# Side-chain preferences at a minibinder interface with a LytTr domain

The target is a LytTr DNA-binding domain protein from Paenibacillaceae: MKENYEIFGVKVVGEKEYGEHEFFSIEDIYFIDIWSPKKNYHVPRIHTKDGTYTVPLTLEAFKKGFSCFSHFVQLDNGNLVNIKQIERVVETAYATTVHFKNCKESANVSRNKKHIITHILDRDRRPK

The starting design is a 64-residue minibinder: MDLFKLYSKEQIEKVQKAAEELRKKPDLTFEEYDKEVQKLIKELKKHGIEEEHIILALIIRKKQ

The predicted pose of the binder on its target:
Amino acid sequence: MKENYEIFGVKVVGEKEYGEHEFFSIEDIYFIDIWSPKKNYHVPRIHTKDGTYTVPLTLEAFKKGFSCFSHFVQLDNGNLVNIKQIERVVETAYATTVHFKNCKESANVSRNKKHIITHILDRDRRPK
Amino acid sequence: MDLFKLYSKEQIEKVQKAAEELRKKPDLTFEEYDKEVQKLIKELKKHGIEEEHIILALIIRKKQ
């Protein structure tokens, strides 16, 4: 990351519960997916080291603002992943997911995007 | 991104002022915050600022 940036967002403290507005660091983001706190309402769910945040924007609008950060990459239709934070890749017969240190949530990887994370797959096969 | 290379001083001042005012409203509900953000995007687009740059300025800042 060339410069240190923060996002002004809202902490997610429950399924339909919002916390306070606060800044959080972009470098602490693991990945972003889609959250639907109510019917027909879809906002980014931003998974970070310090918890989960949201902003009142569509994921597509949010991605446009993030286009200047090259290490945030779409690995599936509904996500944007900080590839610098990927700790390991899990591949099964039915799915590929990327996982993050100290994070229970994982991000899906579509088949046509697996080439982006190939270097991590190779590392995990050769644990020396 | 250096928005000063893309926009006039007046455009940059408008978006920076809007961002500062938004961040001073600590008691907004998420719904009120959403409404304010959408209002600001709509208004700032009228001044010739692209939506992606408005979003950058409203919610993202360089760490102090």
């Amino acid at each position: 990351m060339k410069e240190n940036y923060e996002i002004f967002g809202v902490k997610v403290v429950g399924e339909k519960e919002y916390g306070e507005h606060e800044f959080f660091s972009i470098e602490d983001i693991y990945f972003i997916d889609i959250w639907s706190p109510k019917k027909n309402y879809h906002v980014p769910r931003i998974h970070t080291k310090d918890g989960t945040y949201t902003v009142p924007l569509t994921l597509e609008a949010f991605k446009k603002g993030f286009s200047c950060f090259s290490h945030f990459v779409q690995l599936d239709n509904g996500n944007l992943v900080n590839i610098k934070q990927i700790e390991r890749v899990v591949e099964t017969a039915y799915a590929t997911t990327v996982h993050f240190k100290n994070c229970k949530e994982s991000a899906n990887v579509s088949r046509n995007k697996k080439h982006i994370i190939t270097h991590i797959l190779d590392r995990d096969r050769r644990p020396k | 991104m250096d928005l000063f290379k893309l926009y006039s001083k007046e455009q940059i001042e408008k978006v920076q002022k809007a961002a500062e005012e938004l961040r001073k409203k600590p008691d907004l509900t998420f719904e009120e915050y959403d409404k304010e953000v959408q209002k600001l995007i709509k208004e700032l687009k009228k001044h010739g600022i692209e939506e992606e740059h408005i979003i950058l300025a409203l919610i993202i800042r360089k760490k102090q």

The site is largely hydrophobic. The binder's second helix covers a patch around target Val10, Tyr41 and Pro56, while its third helix lies by target Ala61 and Lys64. A short binder strand pairs with the target strand around Glu6.

All structures and binding effects here are predictions from modelled interfaces, not measurements. Each round mutates the running best and is compared with it.

## Contacts along the second and third helices

Round 1 makes E52D/L56V in the third helix, where Glu52 rests against target Lys64 and Leu56 grazes target Gly65 and Cys68. If the binder takes on this pair, its engagement with the target will likely be impaired. Asp52 still meets Lys64 and Val56 meets Gly65, but Cys68 is out of reach. Shorter side chains may cover this surface less well.

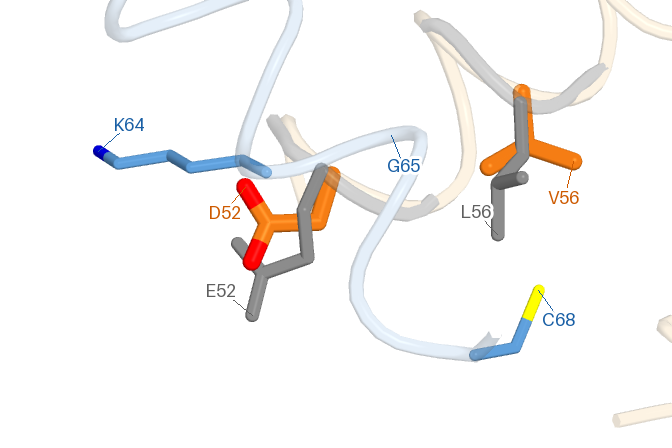
E52D/L56V beside target Lys64, Gly65 and Cys68, with old side chains gray, new ones orange and target residues blue. The close-ups each come from a single predicted structure, whose polar contacts are dashed; the text follows the consensus of the predictions, so the two can differ.

Round 2, V37A/L56N, changes the same leucine and second-helix Val37, which touches target Pro56. Introducing them brings a predicted decline in binding. Asn56 hydrogen-bonds to the backbone of target Gly65, but Ala37 has no steady contact. The polar bond may not repay the lost hydrophobic packing.

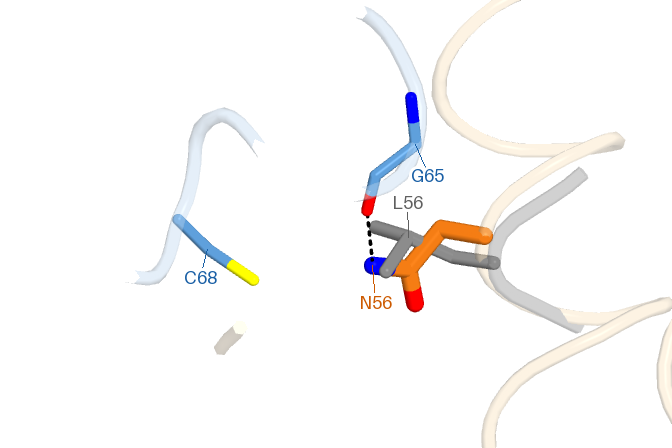
L56N beside target Gly65 and Cys68.

Round 3 makes D34N/K62Q. Binder Asp34 hydrogen-bonds to target Tyr41 and touches Pro56, while Lys62, in the binder strand, lies against target Tyr5. In short, binding is likely worse. Both replacements keep their packing partners, but the Tyr41 hydrogen bond disappears, a plausible source of the decline.

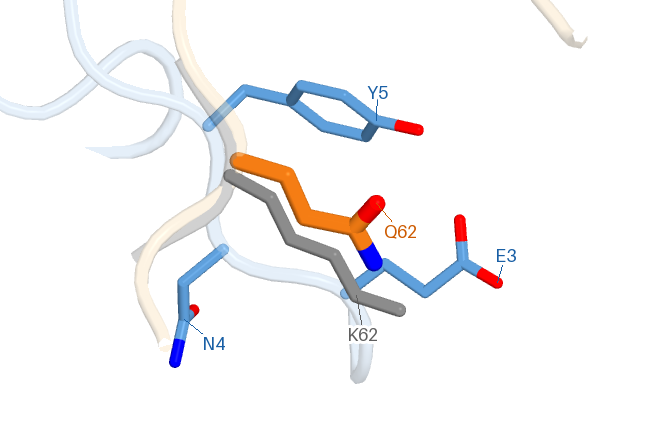
K62Q beside target Glu3, Asn4 and Tyr5.

Round 4, T29S/D34E, changes that aspartate along with Thr29, a loop residue without steady target contact. The prediction is a better binder, and the variant becomes the running best. Ser29 remains unengaged, whereas Glu34 keeps the hydrogen bond and also lies against target Tyr41. Its extra methylene may improve the fit, although neither mutation is tested alone. Binder Gln38 loses its bond to the target Pro56 backbone, as in every earlier round, so that loss does not distinguish the outcomes.

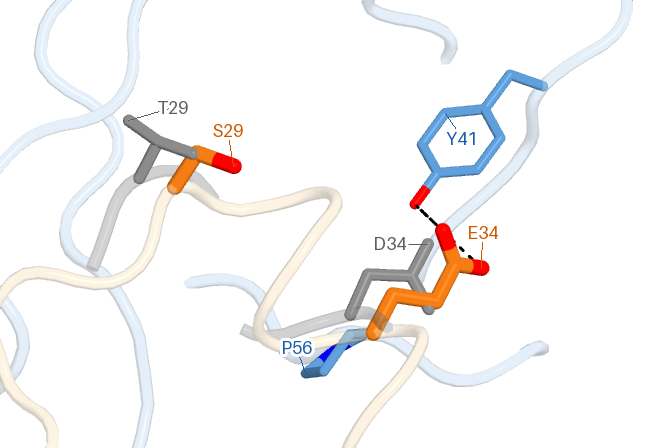
T29S/D34E with target Tyr41 and Pro56.

## The aromatic patches and the neighboring loop

Round 5 makes R23I/L28V. First-helix Arg23 lies across target Phe8 and Phe23, and loop residue Leu28 brushes target His21. With these mutations, engagement is expected to weaken. Ile23 retains both rings, and the Val28 backbone bonds to His21. However, binder Glu31 loses a salt bridge to target Lys38, binder Ile60 leaves target Phe69, and binder Asp27 approaches the like-charged target Glu20. These indirect changes may explain the cost.

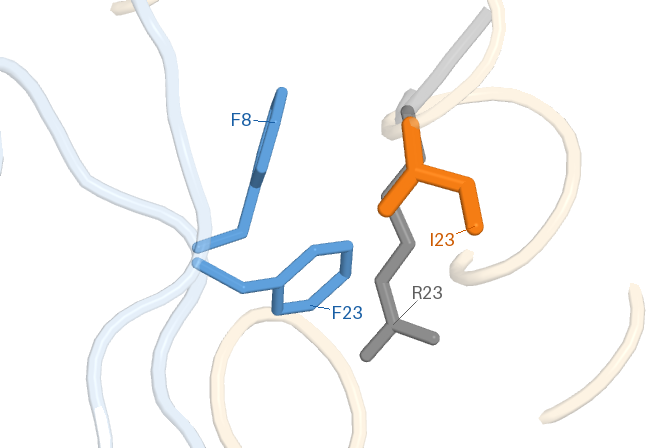
R23I beside target Phe8 and Phe23.

Round 6, F30W/E34Q, alters the glutamate bonded to target Tyr41 and second-helix Phe30, which nestles among target Val10, Tyr18, Tyr41, Val43, Thr54, Val55 and Pro56. The result is a steep decline in predicted binding. Gln34 keeps its hydrogen bond, and Trp30 loses only Val43. The larger ring may fit poorly or the missing charge may matter, but the contacts hardly explain so large a drop.

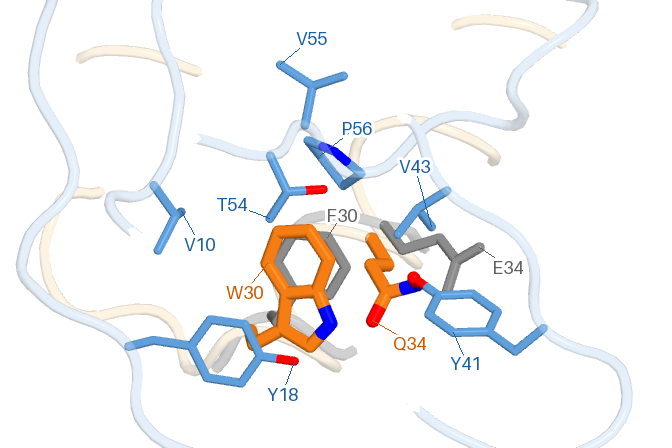
F30W/E34Q among target residues including Tyr18, Tyr41, Val43 and Pro56.

Round 7, F30L/K62P, replaces that phenylalanine and the binder lysine beside target Tyr5. Put briefly, binding is likely far worse. Leu30 loses target Val10, Val43 and Val55, suggesting an underfilled pocket. Pro62 still touches Tyr5, though proline could also strain the strand.

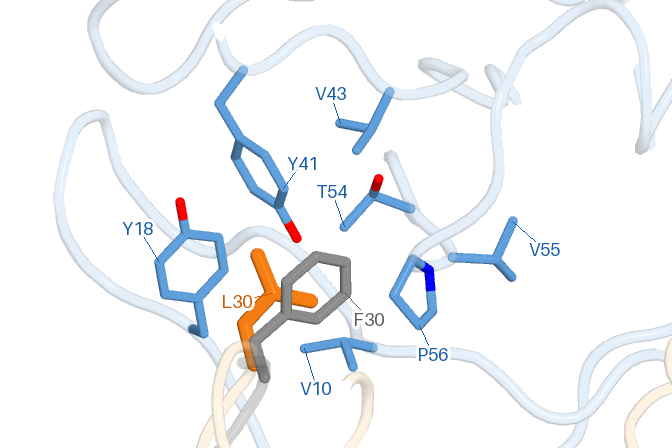
F30L among target residues including Val10, Tyr41, Val43 and Val55.

Round 8 makes P26T/V37I. Binder Pro26 skims target His21 from the loop, and Val37 meets target Pro56. This is probably a better binder, and both mutations carry forward. Thr26 settles against His21 and forms a backbone hydrogen bond to it, while Ile37 keeps Pro56. A freer loop, a bulkier hydrophobic side chain or both may account for the gain.

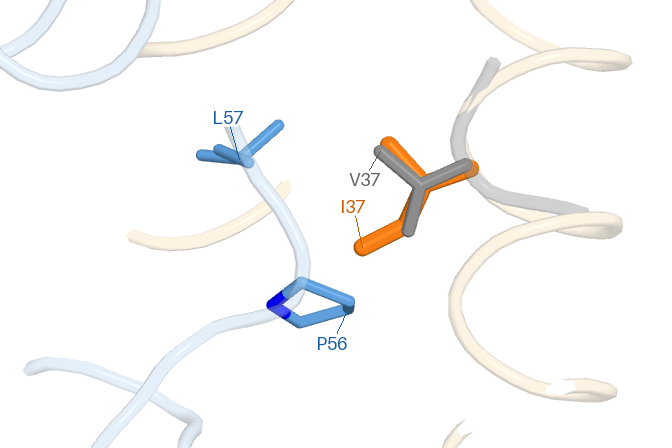
V37I beside target Pro56 and Leu57.

Round 9, F30L/I55Y, changes the pocket phenylalanine and third-helix Ile55, which touches target Ala61. If the binder adopts both, its engagement will likely be severely impaired. Tyr55 adds target Leu57, but Leu30 again misses the pocket valines, and binder Thr26 and Glu34 lose some packing. The resemblance to round 7 points toward position 30.

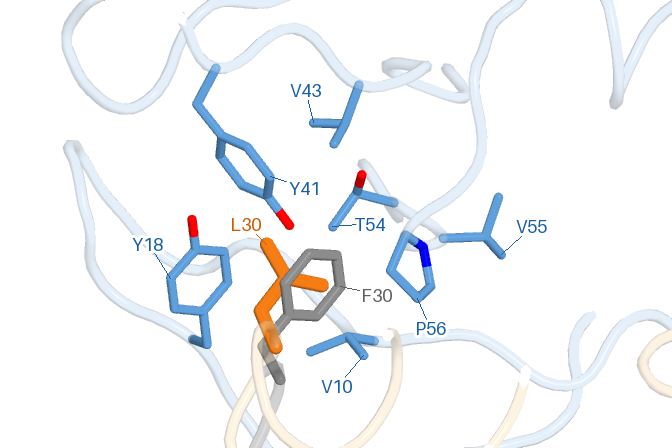
F30L with target Val10, Tyr18, Val43, Val55 and their neighbors.

## The strand and the adjoining helix

Round 10, I55R/R61P, changes the same isoleucine and strand residue Arg61, which touches target Phe23 and holds target Glu6 through backbone hydrogen bonding and a salt bridge. Introducing the pair produces a large fall in predicted binding. The variant cannot be placed reliably, so its contacts are unknown. Proline lacks both an amide hydrogen and a charge and plausibly disrupts the pairing, though Arg55 may contribute.

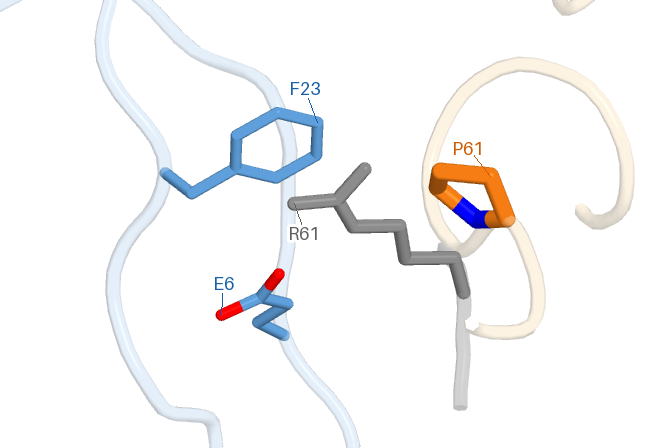
R61P, overlaid on the earlier design's pose, beside target Glu6 and Phe23.

Round 11 makes K14Q/L56F. First-helix Lys14 has no steady target contact, and Leu56 now touches target Cys68. In short, binding is likely better, and this becomes the running best. Gln14 stays unengaged, while Phe56 spans target Tyr5, Gly65, Cys68 and Phe69. A broad ring meeting aromatic neighbors is the likelier source of the gain.

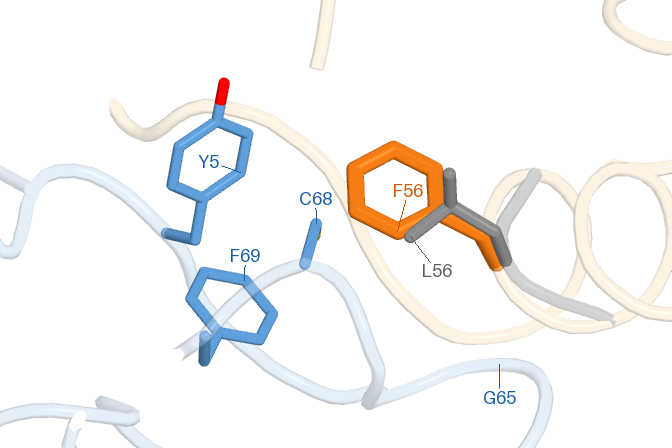
L56F beside target Tyr5, Gly65, Cys68 and Phe69.

Round 12, F56L/I60M, changes that ring and strand residue Ile60, which sits among target Tyr5, Ile26, Phe66 and Phe69. The prediction is a worse binder. Leu56 retains only target Gly65, and Met60 trades target Tyr5 for Ile7. Reduced contact with the target's rings may be responsible.

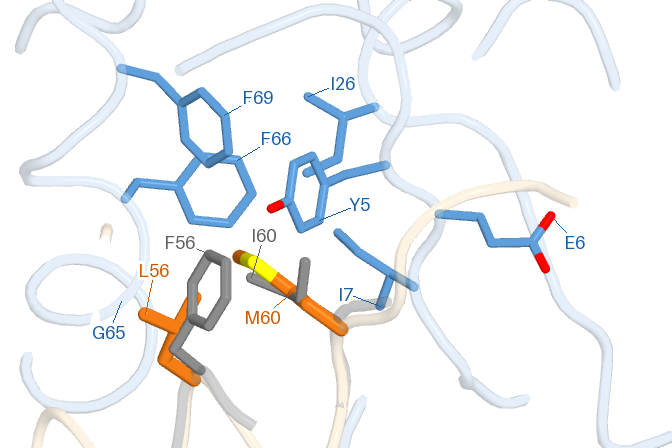
F56L/I60M among target residues including Tyr5, Ile7, Ile26 and Phe69.

## The hydrophobic pockets and their rims

Round 13, F30L/I60M, alters the binder residues seated by target Val43 and Phe66, respectively. With both in place, engagement is expected to weaken. Leu30 again loses the valines, and Met60 exchanges target Tyr5 for Gly65. Poor pocket filling remains plausible, but the contacts do not explain why this decline is milder than with the other F30L pairs.

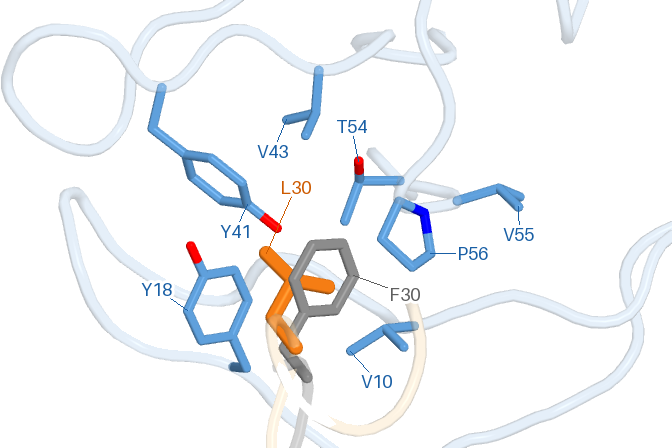
F30L near target Val10, Val43, Thr54, Val55 and Pro56.

Round 14, L22I/F56L, changes first-helix Leu22, which has no steady target contact, and the binder ring beside target Tyr5 and Phe69. The result is a predicted decline in binding. Ile22 only brushes target Phe8, while Leu56 loses both aromatic partners. Together with rounds 11 and 12, this supports phenylalanine at position 56.

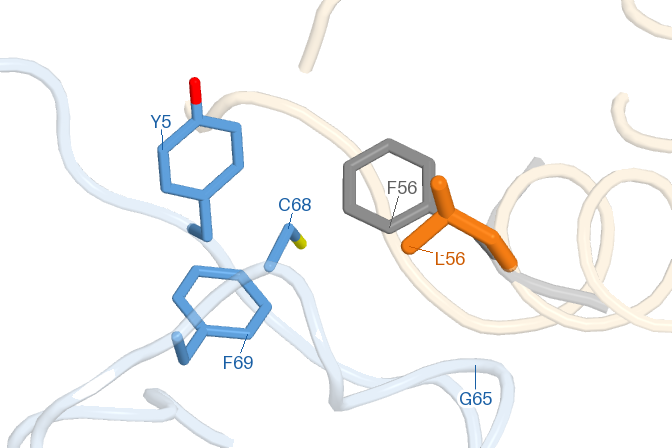
F56L beside target Tyr5, Gly65, Cys68 and Phe69.

Round 15 makes E31S/I37T in the second helix, where Glu31 forms a salt bridge with target Lys38 and Ile37 meets target Pro56. Put briefly, binding is likely about the same, and the running best stands. The bridge disappears, and Thr37 only grazes target Pro56 and Leu57. These contacts may contribute little, or the effects may offset each other.

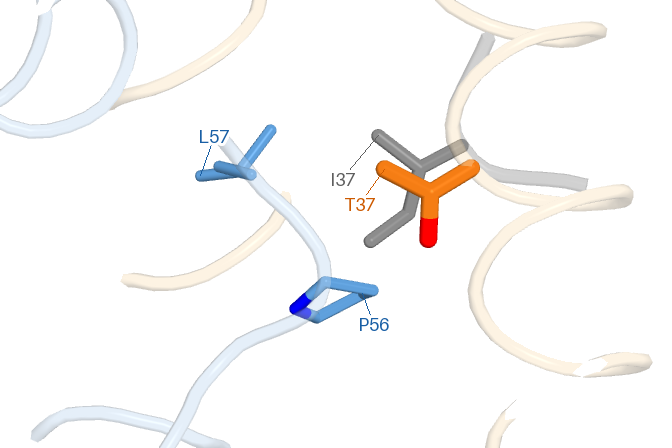
I37T beside target Pro56 and Leu57.

Round 16, E34L/K62M, replaces the binder glutamate bonded to target Tyr41 and the lysine against target Tyr5. This is probably a much worse binder. Met62 keeps Tyr5, and Leu34 touches target Tyr41, Pro56 and Leu57, but its side chain cannot hydrogen-bond. Binder Thr26 also releases target His21. Added hydrophobic contact apparently cannot replace these polar interactions.

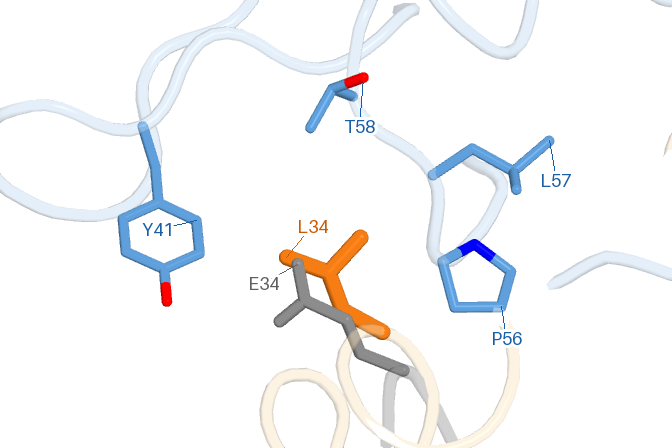
E34L beside target Tyr41, Pro56, Leu57 and Thr58.

## The interface as a whole

The overall best design, from round 11, carries K14Q/P26T/T29S/D34E/V37I/L56F. Its interface is confidently modelled, and it is predicted to bind far better than the start.

Its sequence is: MDLFKLYSKEQIEQVQKAAEELRKKTDLSFEEYEKEIQKLIKELKKHGIEEEHIIFALIIRKKQ

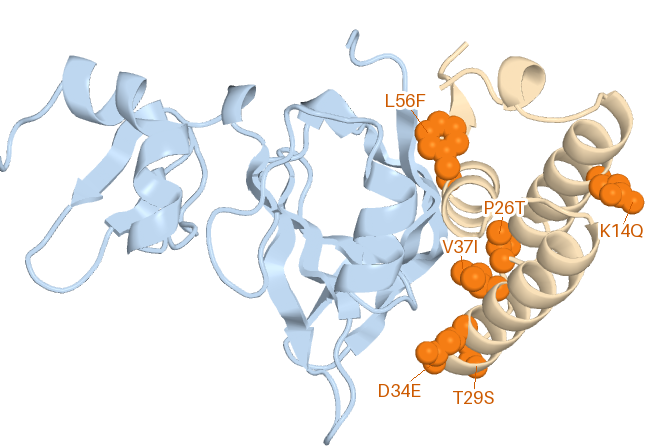
The final complex, with the target pale blue, the binder pale orange and side chains that differ from the start as orange spheres.

The predictions favor phenylalanines at binder positions 30 and 56, the first filling the target's valine-lined pocket and the second reaching target Tyr5 and Phe69. They also favor binder Glu34, which both touches and hydrogen-bonds to target Tyr41, and an intact strand with hydrophobic Ile60 and with Arg61 paired to target Glu6. Binder Thr26 and Ile37 help as a pair, whereas the Glu31 salt bridge appears dispensable. Binder Tyr33 and Ile59 hydrogen-bond to the backbone of target Phe8 but are never varied.

The predictions disfavor leucine or tryptophan at binder position 30, smaller side chains at 56, uncharged residues at 34, methionine at 60 and proline in the strand. Because every round changes two residues, each single-position preference remains an inference.